Antibody variants against a Microcella response regulator

The target is a DNA-binding NtrC family response regulator from Microcella.

Target sequence: MTAPEGSLATVLIADDDALVRGVLRMALSRAGYDVVEAADAPTAIAAAAEHSPRVVVLDINMPGGTLPETLRALRAQHPAIAVLVLSGESNAPRNLEGPLADFARKPIELDDLLDRVQRLVDPVTDPQ

Starting antibody Fv, with VH and VL each numbered sequentially: VH: QVQLVQSGAEVKKPGASVKVSCKAFMYIFTRVHIHWVRQAPGQGLEWVGWINPRSGRTRYAQKFQGRVTMTRDTSISTAYMELSRLRSDDTAVYYCARTPPYTGGYALAYWGQGTMVTVSS VL: DIQMTQSPSSVSASVGDRVTIACQASQSIDDDLNWYQQRPGKAPQLLIYKASNLQSGVPSRFSGSGSGTDFTLTINSLQPEDFATYYCQQSDYKSQTFGGGTKLEIK

In silico complex, binder last:
């Protein structure tokens, strides 16, 4: 299939690096997602309020807020919002695991990004 | 429960090919990668590769590149691993395995029962 | 490619003992390290994922620690069912590498 069928979700890319945002936007748009971008934490929170994204691809080190503060603010608006945290640092946070959260190191392969976003958009709970 | 059920044991001659199947139950087959791992008698575990059932994309360990082909049939929720130009040191139990659906990492949470492949003259 | 070195290759212990098993990666893998138990004739079973997270249904006497290159599986108060072979595994999207295994035997 050369293009996705049916509706896909809105994904917010929150990363202060314009080159990274551009690469991620292109990959997600080609996969059929509706993409919104933010360059800092306050802008990401505002964009989430406006666009109701199902998944936020969130740089761990963004200006304007800490990761826990940003997650709390996003989840206050949208309790079911899913987050993929990206980090270029070796010191990965240990408290991000859950049904609505995932973590990956930069650089991330674009197919890996798409696989992780797809799982967060349409999560499958194992029986029992 | 999530189940992965594999095809039965195979005996092959050197130079032949083998195709092992792995049928998935109790989850949406296209949403999670299927991995293949083998274990020669008395030896440790060795990763062969994975397939993304949704896209059909694959990745193979370098050792198997050029001899292994992983495919799937989404209509029957079944993954396949074919290994060609068999030799005696390909004798092993071949497992399929699956990751959890959305928790980070690529841990293999669910395993098939294994398929013994014996290569002998 | 990442190499995983597991030690010891075997260990003898008694029921009730505390056992530690080490795993070392040839380069940093952050917390992308999993632990498996394999009983004879059976498929492996996941014990620990992402270095320290207990898989559902695994007894609390199992624990994992470490990050970067050095990782440890600890079994407190061994039970008869714990005599098995244990494998560590580096895993990410690109590669999967198992350690050589540690066989835990009854003393």
């Amino acid at each position: 299939m050369t293009a996705p069928e049916g509706s896909l979700a809105t994904v917010l890319i929150a990363d202060d690096d314009a080159l990274v945002r551009g690469v991620l936007r292109m990959a997600l748009s080609r996969a059929g997602y509706d993409v919104v971008e933010a360059a800092d934490a306050p802008t990401a929170i505002a964009a989430a309020a406006e666009h109701s994204p199902r998944v936020v691809v969130l740089d761990i080190n963004m200006p304007g807020g800490t990761l826990p503060e940003t997650l709390r603010a996003l989840r206050a608006q949208h309790p079911a919002i899913a987050v993929l945290v990206l980090s270029g640092e070796s010191n990965a946070p240990r408290n991000l695991e859950g049904p609505l959260a995932d973590f990956a190191r930069k650089p991330i392969e674009l197919d890996d990004l798409l696989d992780r976003v797809q799982r967060l958009v349409d999560p499958v709970t194992d029986p029992q | 429960q999530v189940q992965l059920v594999q095809s039965g044991a195979e005996v092959k001659k050197p130079g032949a090919s083998v195709k092992v199947s792995c049928k998935a139950f109790m989850y949406i087959f296209t949403r999670v990668h299927i991995h293949w791992v083998r274990q020669a008698p008395g030896q440790g575990l060795e990763w062969v590769g994975w397939i993304n059932p949704r896209s059909g994309r694959t990745r193979y360990a370098q050792k198997f590149q050029g001899r292994v082909t992983m495919t799937r049939d989404t209509s029957i929720s079944t993954a396949y691993m074919e290994l060609s130009r068999l030799r005696s040191d390909d004798t092993a139990v071949y497992y399929c395995a699956r990751t959890p659906p959305y928790t980070g990492g690529y841990a293999l949470a669910y395993w098939g029962q294994g398929t013994m492949v014996t290569v002998s003259s | 490619d990442i190499q995983m070195t597991q030690s010891p290759s075997s260990v003898s212990a008694s029921v009730g003992d505390r056992v530690t098993i080490a795993c070392q990666a040839s380069q940093s893998i952050d917390d992308d390290l999993n632990w498996y138990q394999q009983r004879p004739g059976k498929a492996p079973q996941l014990l620990i994922y992402k270095a320290s997270n207990l898989q559902s249904g695994v007894p609390s006497r199992f624990s994992g620690s470490g990050s970067g290159t050095d990782f440890t599986l600890t079994i407190n108060s061994l039970q008869p069912e714990d005599f098995a072979t244990y494998y560590c595994q580096q895993s990410d999207y690109k590669s999967q590498t198992f350690g050589g295994g540690t066989k835990l035997e009854i003393k």

All structures and effects on binding are computed with a model, not measured.

The variant VH Arg31→Thr/Pro101→Val is predicted to bind worse than the starting design, which remains the parent sequence. In the parent, VH Arg31 forms a salt bridge with target Asp122 and lies against Val124, while VH Pro101 touches target Asp126 and makes a backbone hydrogen bond to Arg119. The variant cannot be placed reliably on the target, so its contacts are unknown, and neither mutation can be singled out.

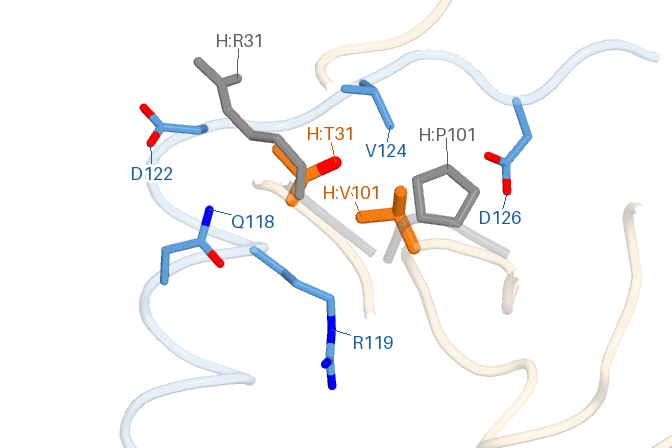
VH Arg31→Thr/Pro101→Val near target Arg119, Asp122, Val124 and Asp126, with old side chains gray, new ones orange and target residues blue. Throughout, dashed lines are the polar contacts of just the one model drawn; the text follows the consensus of the predictions, so the two can differ.

At the same positions, VH Arg31→Lys/Pro101→Arg is predicted to bind far worse. Again the modelled complex is too uncertain to interpret. Both variants may miss the arginine's guanidinium group, the proline's restraint on CDR-H3, or both.

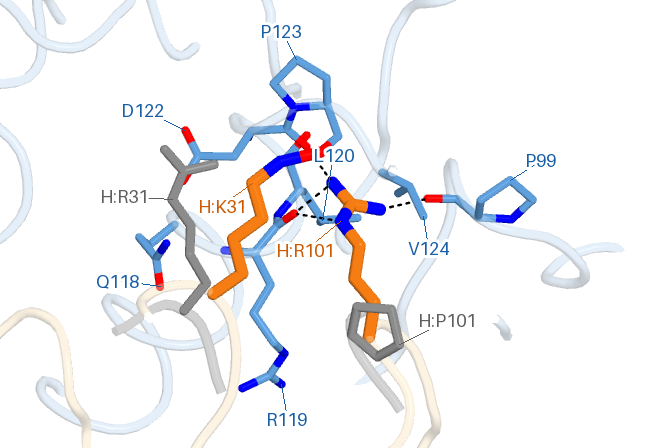
VH Arg31→Lys/Pro101→Arg near target Arg119, Leu120, Asp122 and Val124.

VH Tyr110→Arg, in CDR-H3, leaves predicted binding about the same. The tyrosine rests on target Asp126 and hydrogen-bonds to it, whereas the arginine finds no lasting partner. VH Arg98 also loses its salt bridge to that aspartate, although a new hydrogen bond from VH Arg31 to the backbone of target Arg119 may compensate.

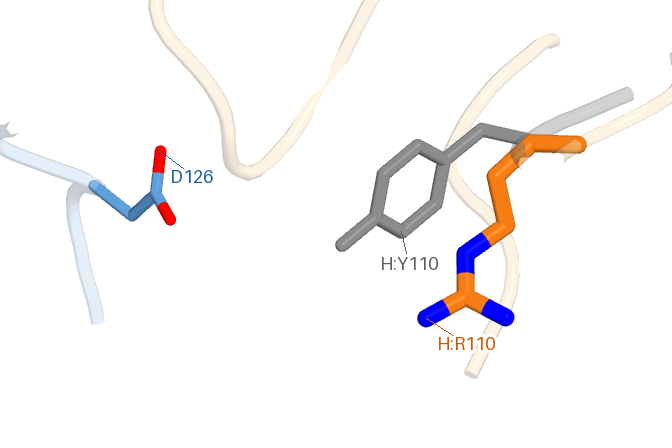
VH Tyr110→Arg beside target Asp126.

With VH Arg59→Lys, in CDR-H2, the antibody is predicted to bind about as well as the parent sequence. The salt bridge to target Glu109 disappears and the lysine makes no persistent contact, so this particular pairing seems dispensable when the positive charge is kept.

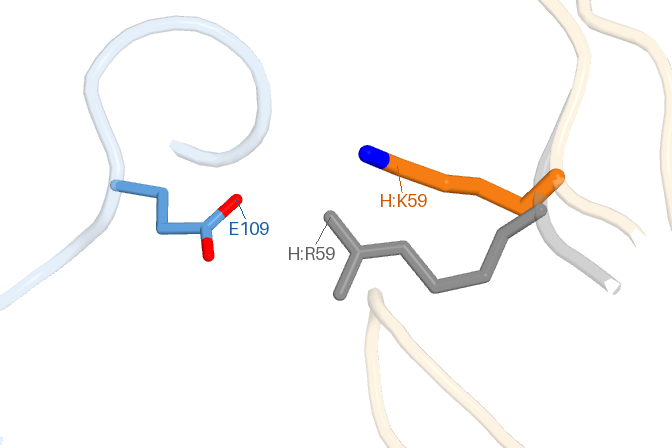
VH Arg59→Lys beside target Glu109.

VH Thr99→Leu, in CDR-H3, is predicted to bind far better and becomes the parent sequence. The threonine has no stable target contact, and the leucine only grazes target Arg119, which hardly explains so large a gain. Elsewhere, VH Tyr27 and Arg98 now meet target Val124 and VH Met26 meets target Pro127, while VH Arg31 loses its hydrogen bond to the backbone of target Asp122. The larger, nonpolar side chain may act indirectly, settling the heavy-chain loops against the target's C-terminal tail.

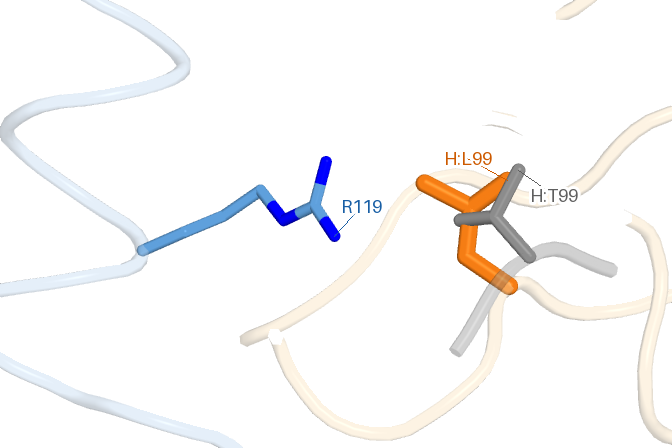
VH Thr99→Leu beside target Arg119.

Further along the loop, VH Gly105→Thr is predicted to bind better and is carried forward. The glycine backbone hydrogen-bonds to target Arg119; the threonine only brushes that residue, and the backbone of VH Pro100 takes up a bond to it. VL Asp31 gains a salt bridge to target Arg94, while VH Tyr106 loses its hydrogen bond to target Asp112. Replacing flexible glycine with a branched residue plausibly steadies the loop.

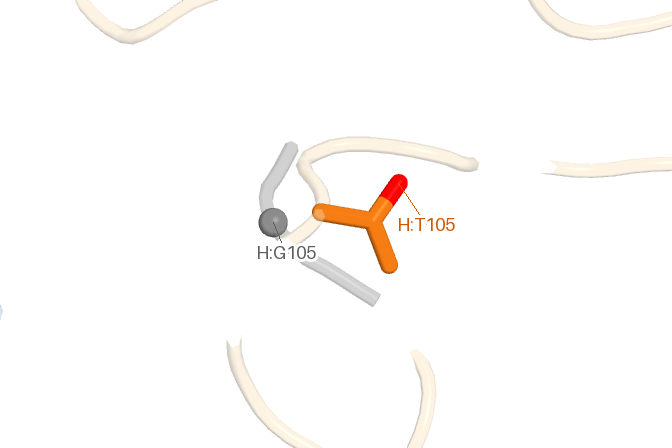
VH Gly105→Thr, with no target residue near enough to be drawn.

For VH Arg59→Gln, the prediction is far worse binding. Glutamine gives up the salt bridge to target Glu109, and the pairing of VL Asp31 with target Arg94 also lapses. Lysine loses the Glu109 bridge without penalty, albeit in an earlier parent, which suggests that positive charge near this acidic patch matters more than a fixed contact.

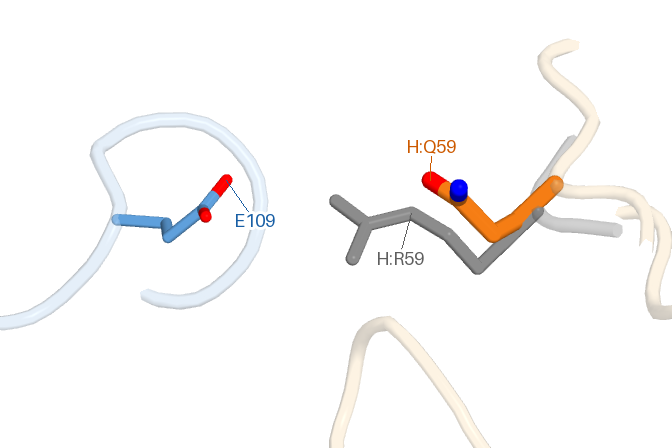
VH Arg59→Gln beside target Glu109.

VH Val32→Ile, in CDR-H1, makes little difference to predicted binding and is not retained. Isoleucine keeps the valine's contact with target Val124 and also reaches Arg119, but VH Arg98 and Leu99 respectively lose contact with those residues. The added bulk seems merely to redistribute the packing.

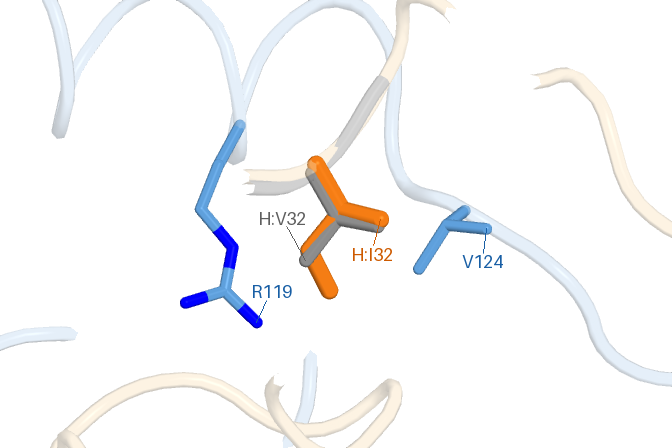
VH Val32→Ile beside target Arg119 and Val124.

The variant VH Thr103→Pro/VL Asp31→Trp is predicted to bind better, and both mutations enter the parent sequence. In CDR-H3, the threonine hydrogen-bonds to the backbone of target Ala101 and touches Asp102 and Arg119, whereas the proline sits against target Leu100 and Leu120. In CDR-L1, the tryptophan exchanges a salt bridge with target Arg94 for packing against Ala92 and Arg94. Both trade polar interactions for nonpolar surface, which may explain the gain, but their contributions cannot be separated.

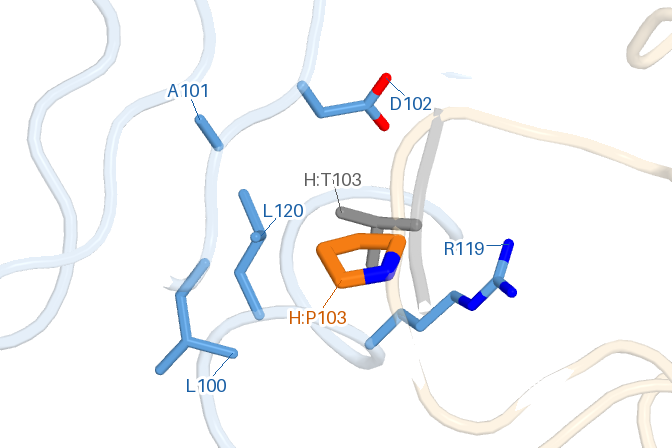
VH Thr103→Pro among target Leu100, Ala101, Asp102, Arg119 and Leu120.

Predicted binding is essentially unchanged by VH Tyr110→Pro/VL Asp30→Ser. The proline abandons the tyrosine's contacts with target Asp126, and the serine replaces a salt bridge to target Arg105 with a glancing touch on Ser90. Neither original interaction appears essential, and the parent sequence stands.

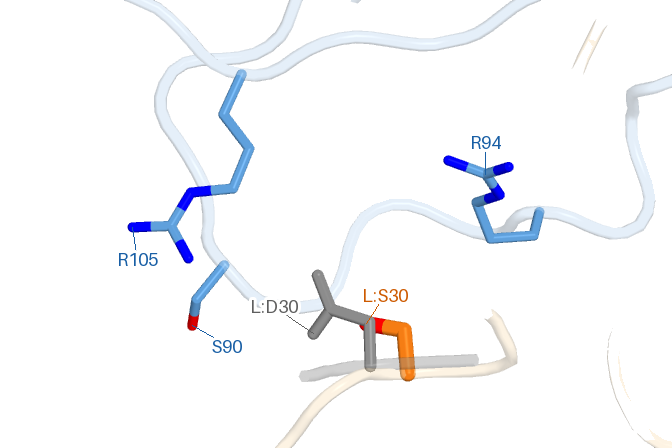
VL Asp30→Ser near target Ser90, Arg94 and Arg105.

VH Tyr27→Lys, in CDR-H1, is predicted to bind far worse. The tyrosine lies against target Val124, while the lysine holds no contact. VH Val2 and Met26 also release target Asp126 and Pro127, respectively, so the aromatic ring probably helps organize the surface that receives the tail.

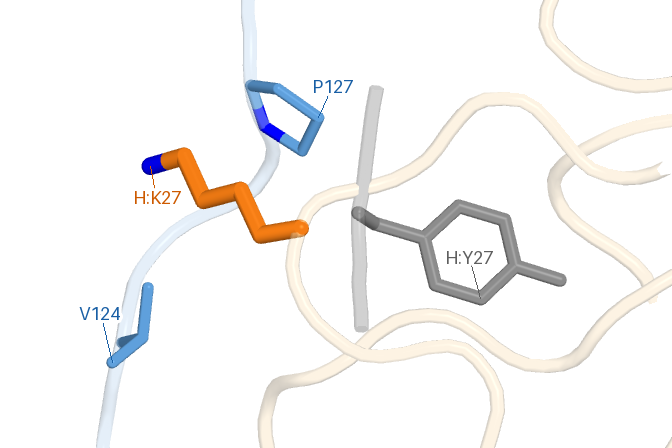
VH Tyr27→Lys near target Val124 and Pro127, with the parent overlaid on the variant's pose.

In CDR-L2, VL Ser52→Arg is predicted to bind much like the parent sequence and is not kept. A hydrogen bond to target Arg94 gives way to two neighboring positive charges. The contacts do not explain why this is tolerated.

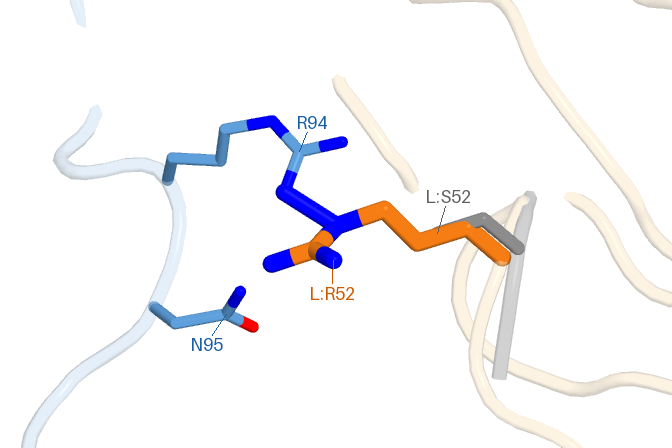
VL Ser52→Arg beside target Arg94 and Asn95.

VH Tyr27→Glu/Arg98→Asn gives far worse predicted binding. Both original residues touch target Val124, and the arginine also forms a salt bridge with target Asp126; neither replacement keeps a stable contact. VH Val2 and Met26 lose the same tail contacts as with lysine at position 27. This fits a need for the ring, although the loss of VH Arg98 may contribute too.

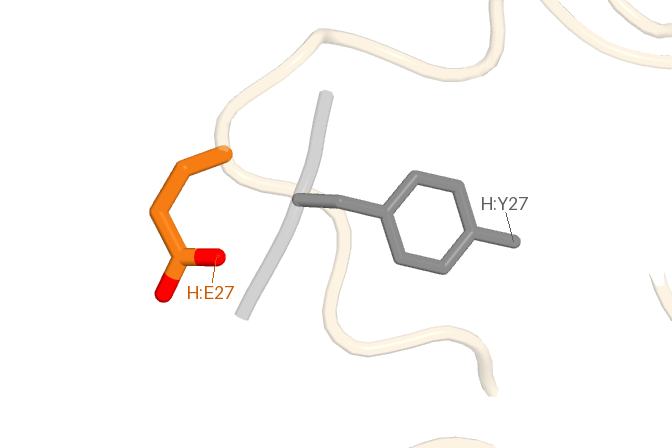
VH Tyr27→Glu, with the parent overlaid on the variant's pose and no target residue near enough to be drawn.

The combination VH Tyr110→Gln/VL Tyr93→Ala is predicted to bind far worse. VL Tyr93, in CDR-L3, lies across target helix residues Asp111, Asp112 and Asp115, hydrogen-bonding to the Asp111 backbone and to Asp115. Alanine scarcely reaches target Asp112, and neighboring VL Lys94 loses its salt bridge to target Glu109. The glutamine loses contact with target Asp126, but other replacements of VH Tyr110 are tolerated, making the VL mutation the likelier cause, though it is not tested alone.

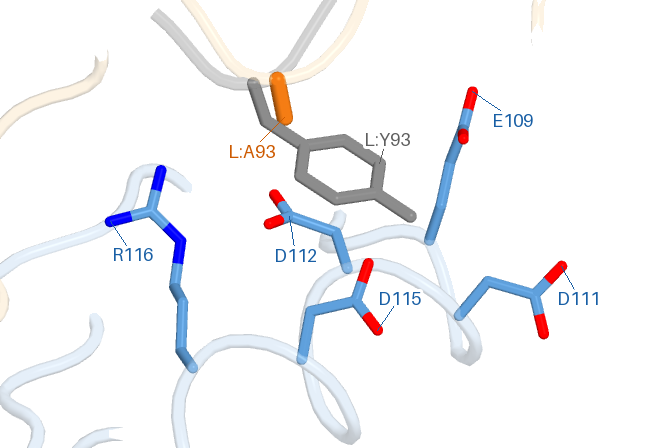
VL Tyr93→Ala near target Glu109, Asp111, Asp112, Asp115 and Arg116.

The best design of the series carries VH Thr99→Leu/Thr103→Pro/Gly105→Thr and VL Asp31→Trp, and is predicted to bind far better than the starting antibody.

Final sequence: VH: QVQLVQSGAEVKKPGASVKVSCKAFMYIFTRVHIHWVRQAPGQGLEWVGWINPRSGRTRYAQKFQGRVTMTRDTSISTAYMELSRLRSDDTAVYYCARLPPYPGTYALAYWGQGTMVTVSS VL: DIQMTQSPSSVSASVGDRVTIACQASQSIDWDLNWYQQRPGKAPQLLIYKASNLQSGVPSRFSGSGSGTDFTLTINSLQPEDFATYYCQQSDYKSQTFGGGTKLEIK

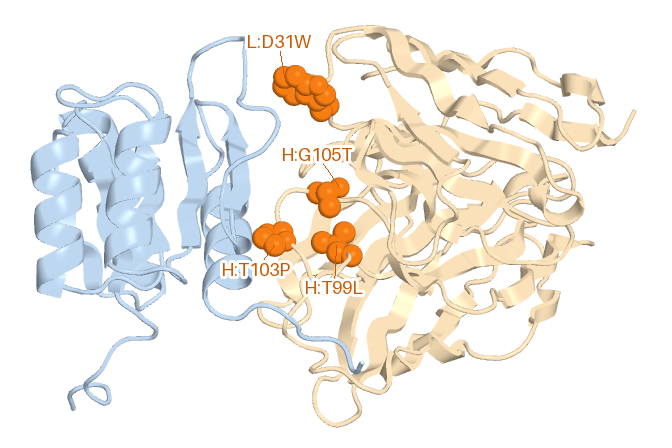
The whole final complex, with the target pale blue, the antibody pale orange and side chains that differ from the start as orange spheres.

Against this target, the predictions favor nonpolar packing along the C-terminal tail, with an aromatic residue at VH 27 against target Val124 and leucine at VH 99 apparently in support. At the acidic patch from target Glu109 to Asp115, they favor a positive side chain at VH 59 and probably tyrosine at VL 93. VH His33, Asn52 and Arg57 also engage this patch, but are untested.

In CDR-H3, the predictions favor threonine over glycine at VH 105, within a loop whose backbone hydrogen-bonds to target Arg119. They also favor, as a pair, proline at VH 103 against target Leu100 and Leu120 and tryptophan at VL 31 against target Ala92 and Arg94. VH 32, VH 110, VL 30 and VL 52 appear more forgiving. The changes to avoid, on these predictions, are a charged residue at VH 27, loss of the charge at VH 59, probably truncation of VL Tyr93, and joint replacement of VH Arg31 and Pro101.